The target is a DUF7692 domain-containing protein from Halobacteria.

Target sequence: MARNETPGSVRIRTGQGNEWRYDAIEKAARFYDCNRSNAVAFACEDVDRLVRAARAVLERDDLTRAQRKEIAETLSTRAVTFDVETSVTVTRKGDE

Starting binder sequence: SMSTLAVAALFLGFYVDDPGEPPPEELSPGEKEHRRHRLKGLKRFAEEQLEKAGGEDSPEVRRVRRTLRKIKRRLRRLAQ

Structure prediction before any mutation:
């Protein structure tokens, strides 16, 4: 029988060393004004939209190179603080 | 150098205006609930930015106000 097996729950450990996960979930719950379970789901579903919006800002024609770099630094700091597959892959230049 | 308000104003505009986003009548009940909560969160965020600006009149503040009006219209549209 080929069935799509969805678990009944997903555990997120927020104990010692992982308290930042609880803080992140609480921030999302306040933003969405909903319970923690829905906040996690909404945030995960919105991550791609956030990345697209961030890229649209960075791709504006009226930004200088310095402005673009400054905005990217601002956005990356928030992405690094919230580690749930949040990284936007940035191609590293391979100087030789 | 760009202020945090200027960055927030640009980001809000692009985040609210996602091209190809389906109209409300094409959404499932769960998708409507998600969009409603997202828009409510963006509304509060925009209101907080305006409060921090303390009544300042700037291009950035005017951009946030325009986006906030759009958010409110979309919330009304979801409510029918």
């Amino acid at each position: 029988m080929a069935r799509n097996e969805t678990p009944g729950s997903v555990r997120i450990r927020t104990g010692q060393g992982n308290e930042w996960r609880y803080d992140a979930i609480e921030k999302a719950a306040r933003f969405y004004d909903c319970n923690r379970s829905n906040a996690v789901a909404f945030a995960c579903e919105d991550v791609d939209r956030l990345v697209r919006a961030a890229r649209a800002v960075l791709e504006r024609d009226d930004l200088t190179r310095a402005q673009r770099k400054e905005i990217a630094e601002t956005l990356s700091t928030r992405a690094v603080t919230f580690d749930v597959e949040t990284s936007v892959t940035v191609t590293r230049k391979g100087d030789e | 150098s760009m202020s945090t308000l200027a960055v927030a104003a640009l980001f809000l505009g692009f985040y609210v205006d996602d091209p190809g986003e389906p109209p409300p009548e094409e959404l499932s009940p769960g998708e409507k609930e998600h969009r409603r909560h997202r828009l409510k969160g963006l509304k509060r965020f925009a209101e907080e930015q305006l409060e921090k600006a303390g009544g300042e009149d700037s291009p950035e503040v005017r951009r946030v106000r325009r986006t906030l009006r759009k958010i409110k219209r979309r919330l009304r549209r979801l409510a029918q």

Every structure and every change in binding described here is a computed prediction, not a measurement.

Is the mutant with L42→K and R44→V predicted to be a better binder than the starting design?

Result: No, it is predicted to be far worse. In the binder's second helix, L42 rests against target F31, and R44 hydrogen-bonds to the backbone of target R30 and F31. The mutant cannot be placed reliably on the target, so its contacts are unknown. Losing that grip may explain the fall, but neither mutation can be singled out. The starting design remains the running best.

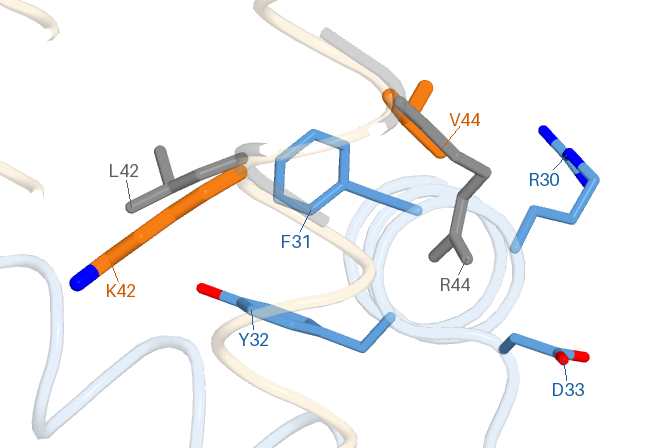
Binder mutations L42→K and R44→V beside target R30, F31, Y32 and D33, with old side chains in gray, new ones in orange and target residues in blue. Dashes in these pictures mark polar contacts in a single prediction; the text counts only contacts that most of the models share.

Where does the R38→S mutant land relative to the running best?

Result: Below it in predicted binding. Binder R38, in the second helix, forms a salt bridge with target D46 and lies against target R49 despite their like charges. Serine still hydrogen-bonds to D46, but gives up the charge pairing and the packing, and nearby contacts shift. The long, positive side chain seems worth any repulsion from R49.

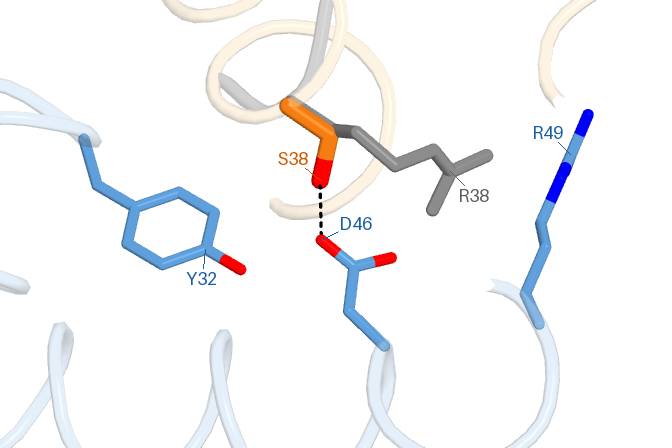
Binder mutation R38→S with target Y32, D46 and R49.

Judge R38→Y, at the same position: does predicted binding drop?

Result: Yes, it drops sharply. No dependable binding pose emerges. Tyrosine, like serine, cannot form a salt bridge with target D46, and its rigid ring may also be hard to fit where arginine can bend.

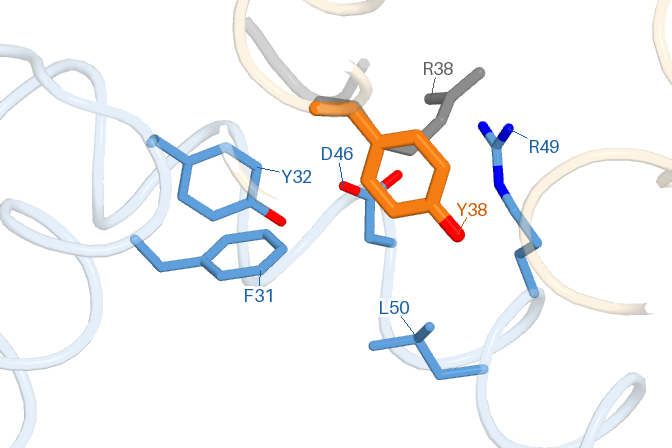
Binder mutation R38→Y with target F31, Y32, D46, R49 and L50.

How would you classify predicted binding after E21→Y: increased, decreased or unchanged?

Result: Decreased, by a wide margin. E21 sits in the loop after the binder's first helix and forms a salt bridge with target R49. Tyrosine removes the negative charge and adds bulk. Either could hurt, but the modelled complex is too uncertain to show how.

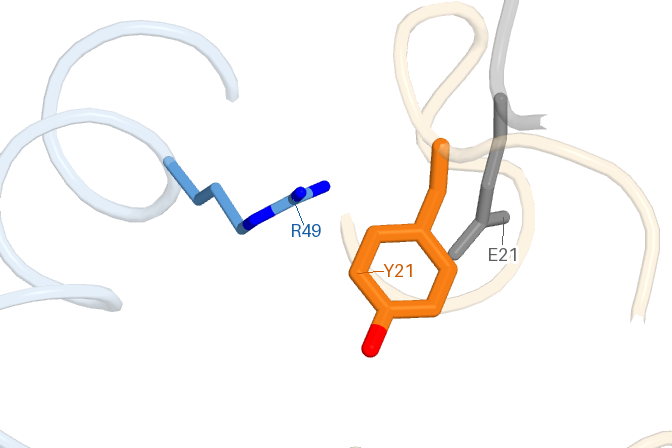
Binder mutation E21→Y beside target R49.

In your view, is M2→L together with G41→A a gain or a loss for binding?

Result: Seemingly a large loss, as modelled. Near the binder's N-terminus, leucine preserves methionine's packing against target Q67 and I71 and the backbone hydrogen bond to target E70. In the second helix, alanine presses on target F31, which glycine only grazes. Meanwhile, binder V7, H34 and L42 lose their packing against target I71, D46 and F31, respectively. The added methyl group may nudge the binder out of position, though the leucine could contribute too.

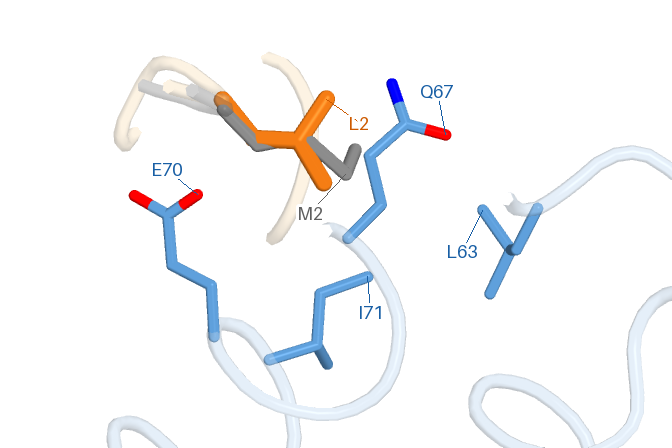
Binder mutation M2→L with target L63, Q67, E70 and I71.

Is the mutant with V7→Q and D18→S a poorer binder than the running best?

Result: Yes, it is predicted to be poorer. In the binder's first helix, glutamine keeps valine's contact with target I71 and adds a hydrogen bond to target T74. In the loop, D18 forms salt bridges with target R49 and R52, which serine hardly reaches. The lost charge pairing plausibly outweighs the new bond, although the mutations are not tested separately.

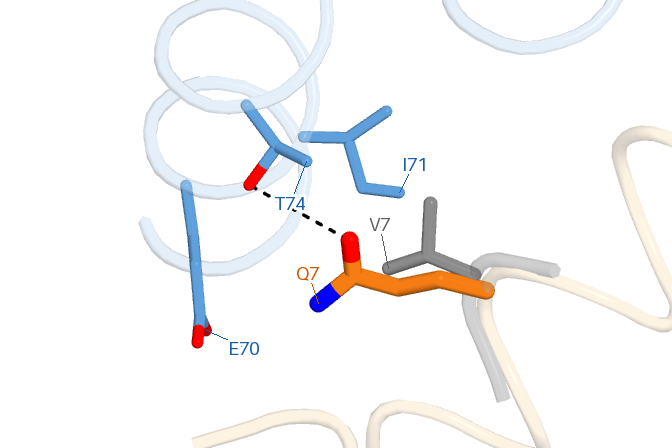
Binder mutation V7→Q with target E70, I71 and T74.

Is the mutant with L10→H and L42→Y predicted to be the better binder here?

Result: No, it is predicted to be much worse. Binder L10, in the first helix, lies against target V57 and R60, while binder L42 meets target F31. With both replaced by more polar rings, no trustworthy pose is found. One or both sites may need a nonpolar, less rigid side chain.

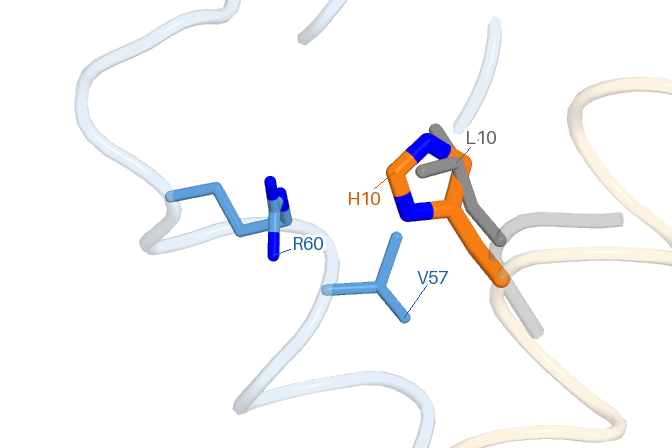
Binder mutation L10→H with target V57 and R60.

Where does V16→I combined with G41→A land relative to the running best?

Result: Below it, by prediction. Binder V16, in the first helix, only brushes target R49, whereas the isoleucine mutant makes a backbone hydrogen bond to it. Binder A41 again meets target F31 while binder L42 loses that contact, and binder R44 also loses its bond to the backbone of target R30. Seeing L42 displaced in both A41 mutants suggests that glycine leaves useful room, though G41→A is never tested alone.

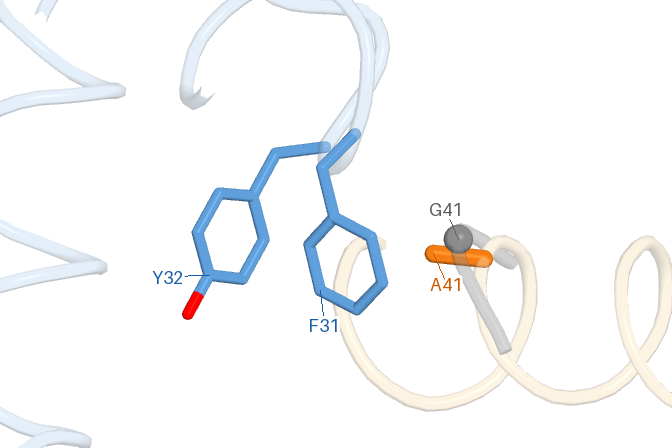
Binder mutation G41→A with target F31 and Y32.

Judge the L10→M mutant: does binding to the target drop?

Result: No, predicted binding holds steady. Methionine covers target V57 and R60 as leucine does, suggesting that another flexible, nonpolar side chain can do this job. Binder R63 is no longer close to the like charge of target R60, but that brings no evident benefit. The running best keeps L10.

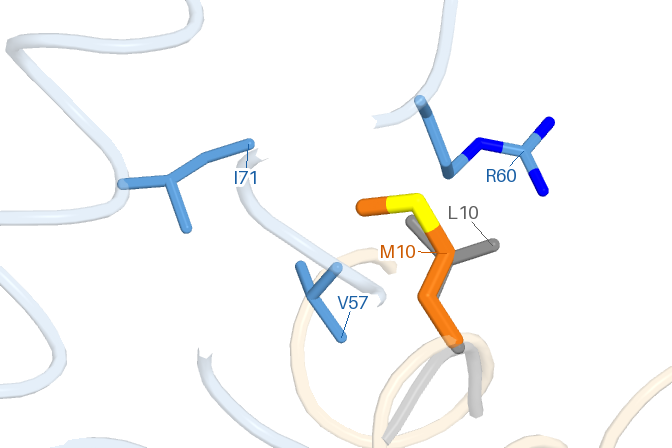
Binder mutation L10→M with target V57, R60 and I71.

With V7→E and F11→Y together, is predicted binding increased, decreased or unchanged?

Result: Greatly decreased. In the binder's first helix, V7 touches target I71, and F11 sits on target L50, A53 and A54. All these partners are nonpolar, so burying a charge or a hydroxyl among them could be costly. The mutant has no reliable pose, and the blame cannot be divided.

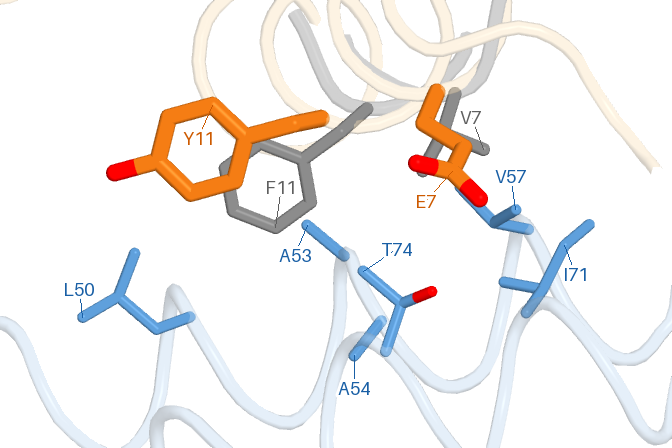
Binder mutations V7→E and F11→Y, laid onto the earlier design's pose, with target L50, A53, A54, V57, I71 and T74.

Would you call R44→L a gain or a loss for binding?

Result: A loss, the prediction suggests. Binder R44 hydrogen-bonds to the backbone of target R30 and F31. Leucine's side chain cannot donate such bonds and finds no lasting contact. A salt bridge appears between binder K40 and target D33, but apparently does not make up the difference.

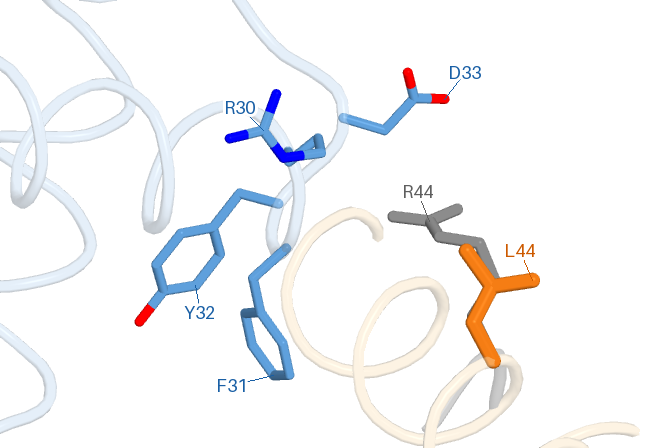
Binder mutation R44→L with target R30, F31, Y32 and D33.

Is the mutant with V7→I and Y15→F a poorer binder than the running best?

Result: No, it is predicted to be a better binder. Both positions are in the binder's first helix. Isoleucine keeps valine's contact with target I71 and extends to target T74. Phenylalanine gives up tyrosine's hydrogen bond to target D46, but retains the packing against target R49, L50 and A53 and the backbone hydrogen bond to R49. Binder H34 also stops packing against D46. Fuller nonpolar contact at position 7 may help, as may having no hydroxyl to strip of water at position 15, but the credit belongs to the pair. Both mutations are carried forward in the new running best.

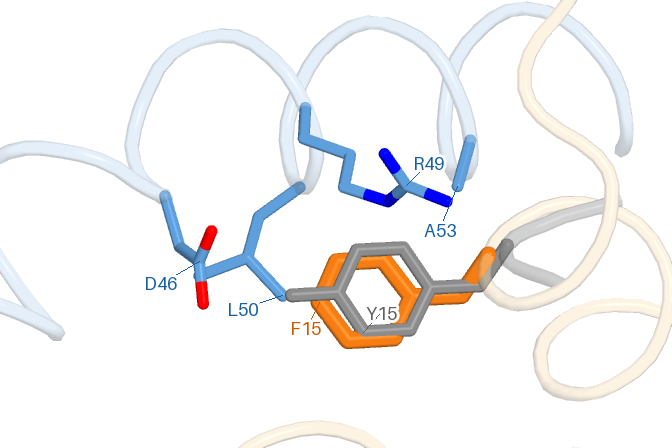
Binder mutation Y15→F with target D46, R49, L50 and A53.

Is the G20→R mutant predicted to be the better binder here?

Result: No, it is predicted to be comparable. G20, in the binder's loop, has no consistent contact with the target. Arginine forms a salt bridge with target D48, but also lies against the positive target R52. Attraction and repulsion may roughly cancel, and the mutation is not kept.

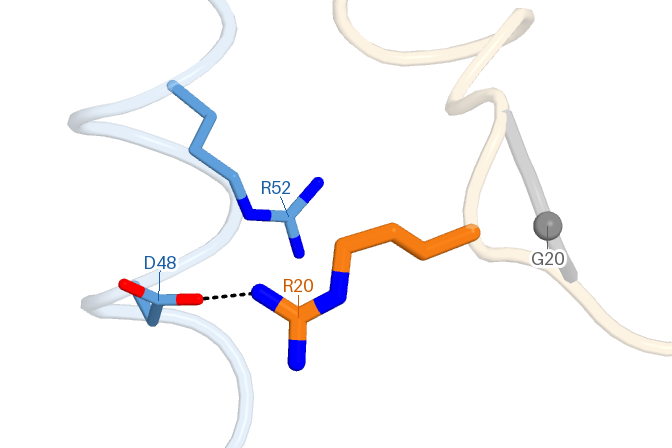
Binder mutation G20→R with target D48 and R52.

Where does the F14→Y mutant land relative to the running best?

Result: Above it in predicted binding. Binder F14, in the first helix, lies across target A53, A56, V57 and R60. Tyrosine preserves all of that and adds a hydrogen bond to R60. The hydroxyl probably pays here because a polar partner waits at the edge of the nonpolar patch. Y14 joins I7 and F15 in the running best.

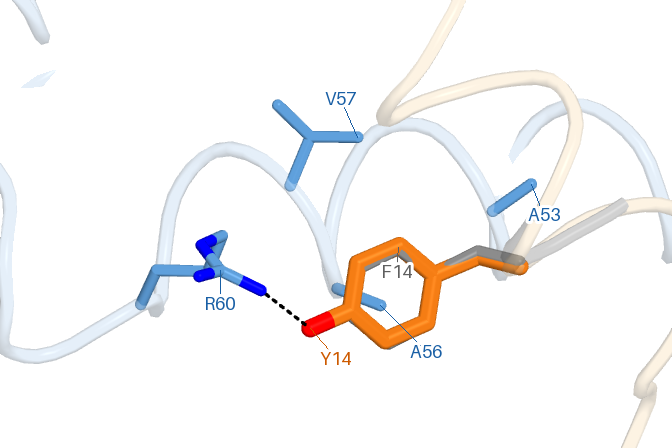
Binder mutation F14→Y with target A53, A56, V57 and R60.

Judge the E21→G mutant: does predicted binding drop?

Result: Yes, it drops. Glycine loses the loop's E21 salt bridge to target R49 and only skims target R52. The backbone hydrogen bonds from binder F15 and V16 to R49 disappear as well. Since tyrosine also fares badly here, the negative charge appears to matter, perhaps by holding R49 in place for its other partners.

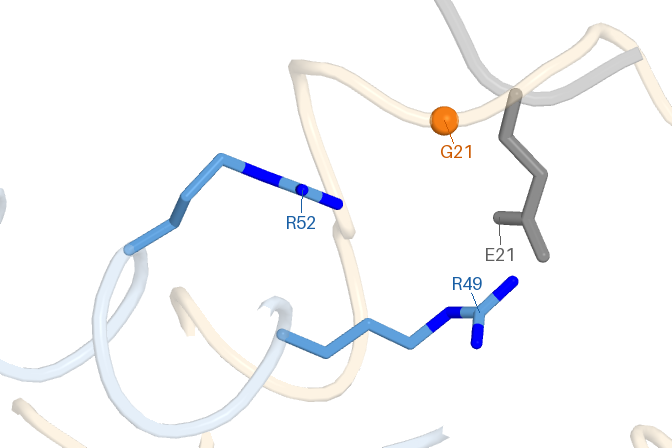
Binder mutation E21→G with target R49 and R52.

Does H34→Y leave predicted binding increased, decreased or unchanged?

Result: Decreased. H34, in the binder's second helix, nestles against target F42 and E45, and hydrogen-bonds to target E45, D46 and the backbone of F42. Tyrosine touches all of these but keeps only the bond to D46. Binder F15 and V16 also lose their backbone bonds to target R49. Histidine's compact ring, with its two nitrogens, seems better suited to this acidic site.

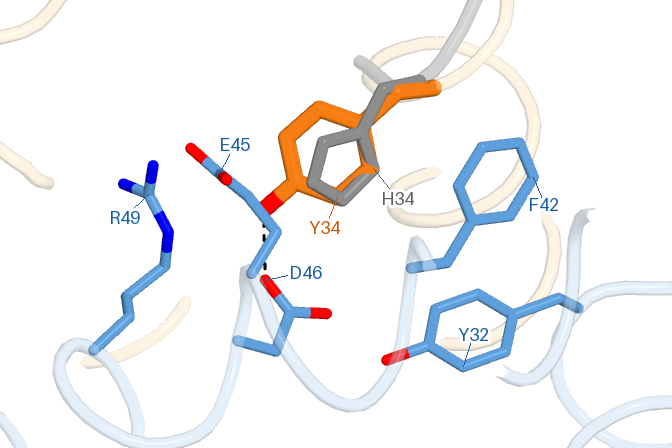
Binder mutation H34→Y with target Y32, F42, E45, D46 and R49.

In your view, is F15→K together with R44→S a gain or a loss for binding?

Result: Seemingly a heavy loss in predicted binding. No convincing complex forms in the model, so only the old contacts offer clues. Lysine replaces the binder ring that covers target R49, L50 and A53, and would bring a positive charge near R49. Serine is probably too short to reach the backbone of target R30 and F31 as arginine does. Either mutation, or both, could be responsible.

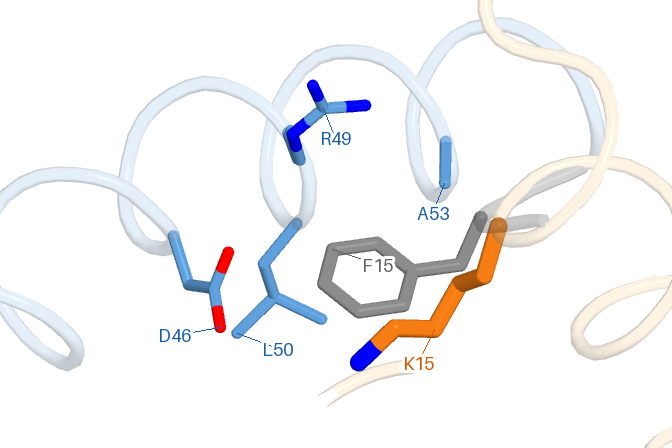
Binder mutation F15→K with target D46, R49, L50 and A53.

The best design overall carries V7→I, F14→Y and Y15→F, and is predicted to bind far better than the starting design.

Final binder sequence: SMSTLAIAALFLGYFVDDPGEPPPEELSPGEKEHRRHRLKGLKRFAEEQLEKAGGEDSPEVRRVRRTLRKIKRRLRRLAQ

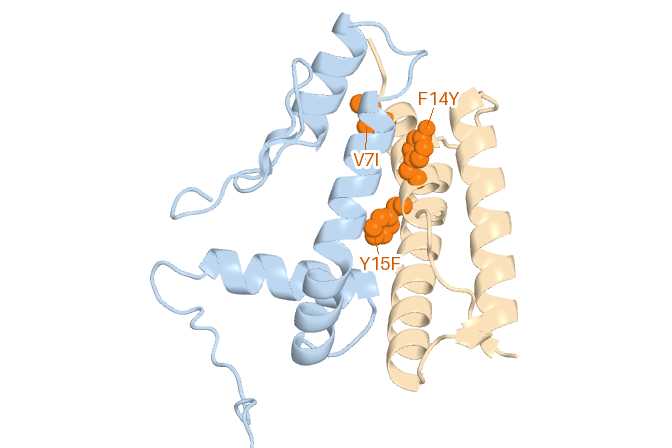
The whole final complex, with the target in pale blue, the binder in pale orange and the side chains changed by V7→I, F14→Y and Y15→F as orange spheres.

So what does this target want from a binder? Along the binder's first helix, the predictions favor nonpolar side chains covering target L50, A53, A54, V57 and I71. That means leucine or methionine at position 10, phenylalanine at 11, and I7 with F15, which are supported as a pair. At binder position 14 they favor tyrosine, whose hydroxyl can reach target R60.

Around the target's charged residues, they favor complementary partners: acidic binder D18 and E21 for target R49, with D18 also serving target R52, binder R38 for target D46, and binder H34 for target E45 and D46. Near target F31, they favor binder R44 for its bonds to the backbone and, on the weaker evidence of paired mutations, G41 and L42.

The predictions argue against removing those salt bridges or placing tyrosine at binder positions 21, 34 or 38. Less directly, they warn against putting charges or unpartnered polar groups on the nonpolar face, or crowding position 41. What they favor is a mutation that adds a contact while preserving the main packing and charge pairing already there.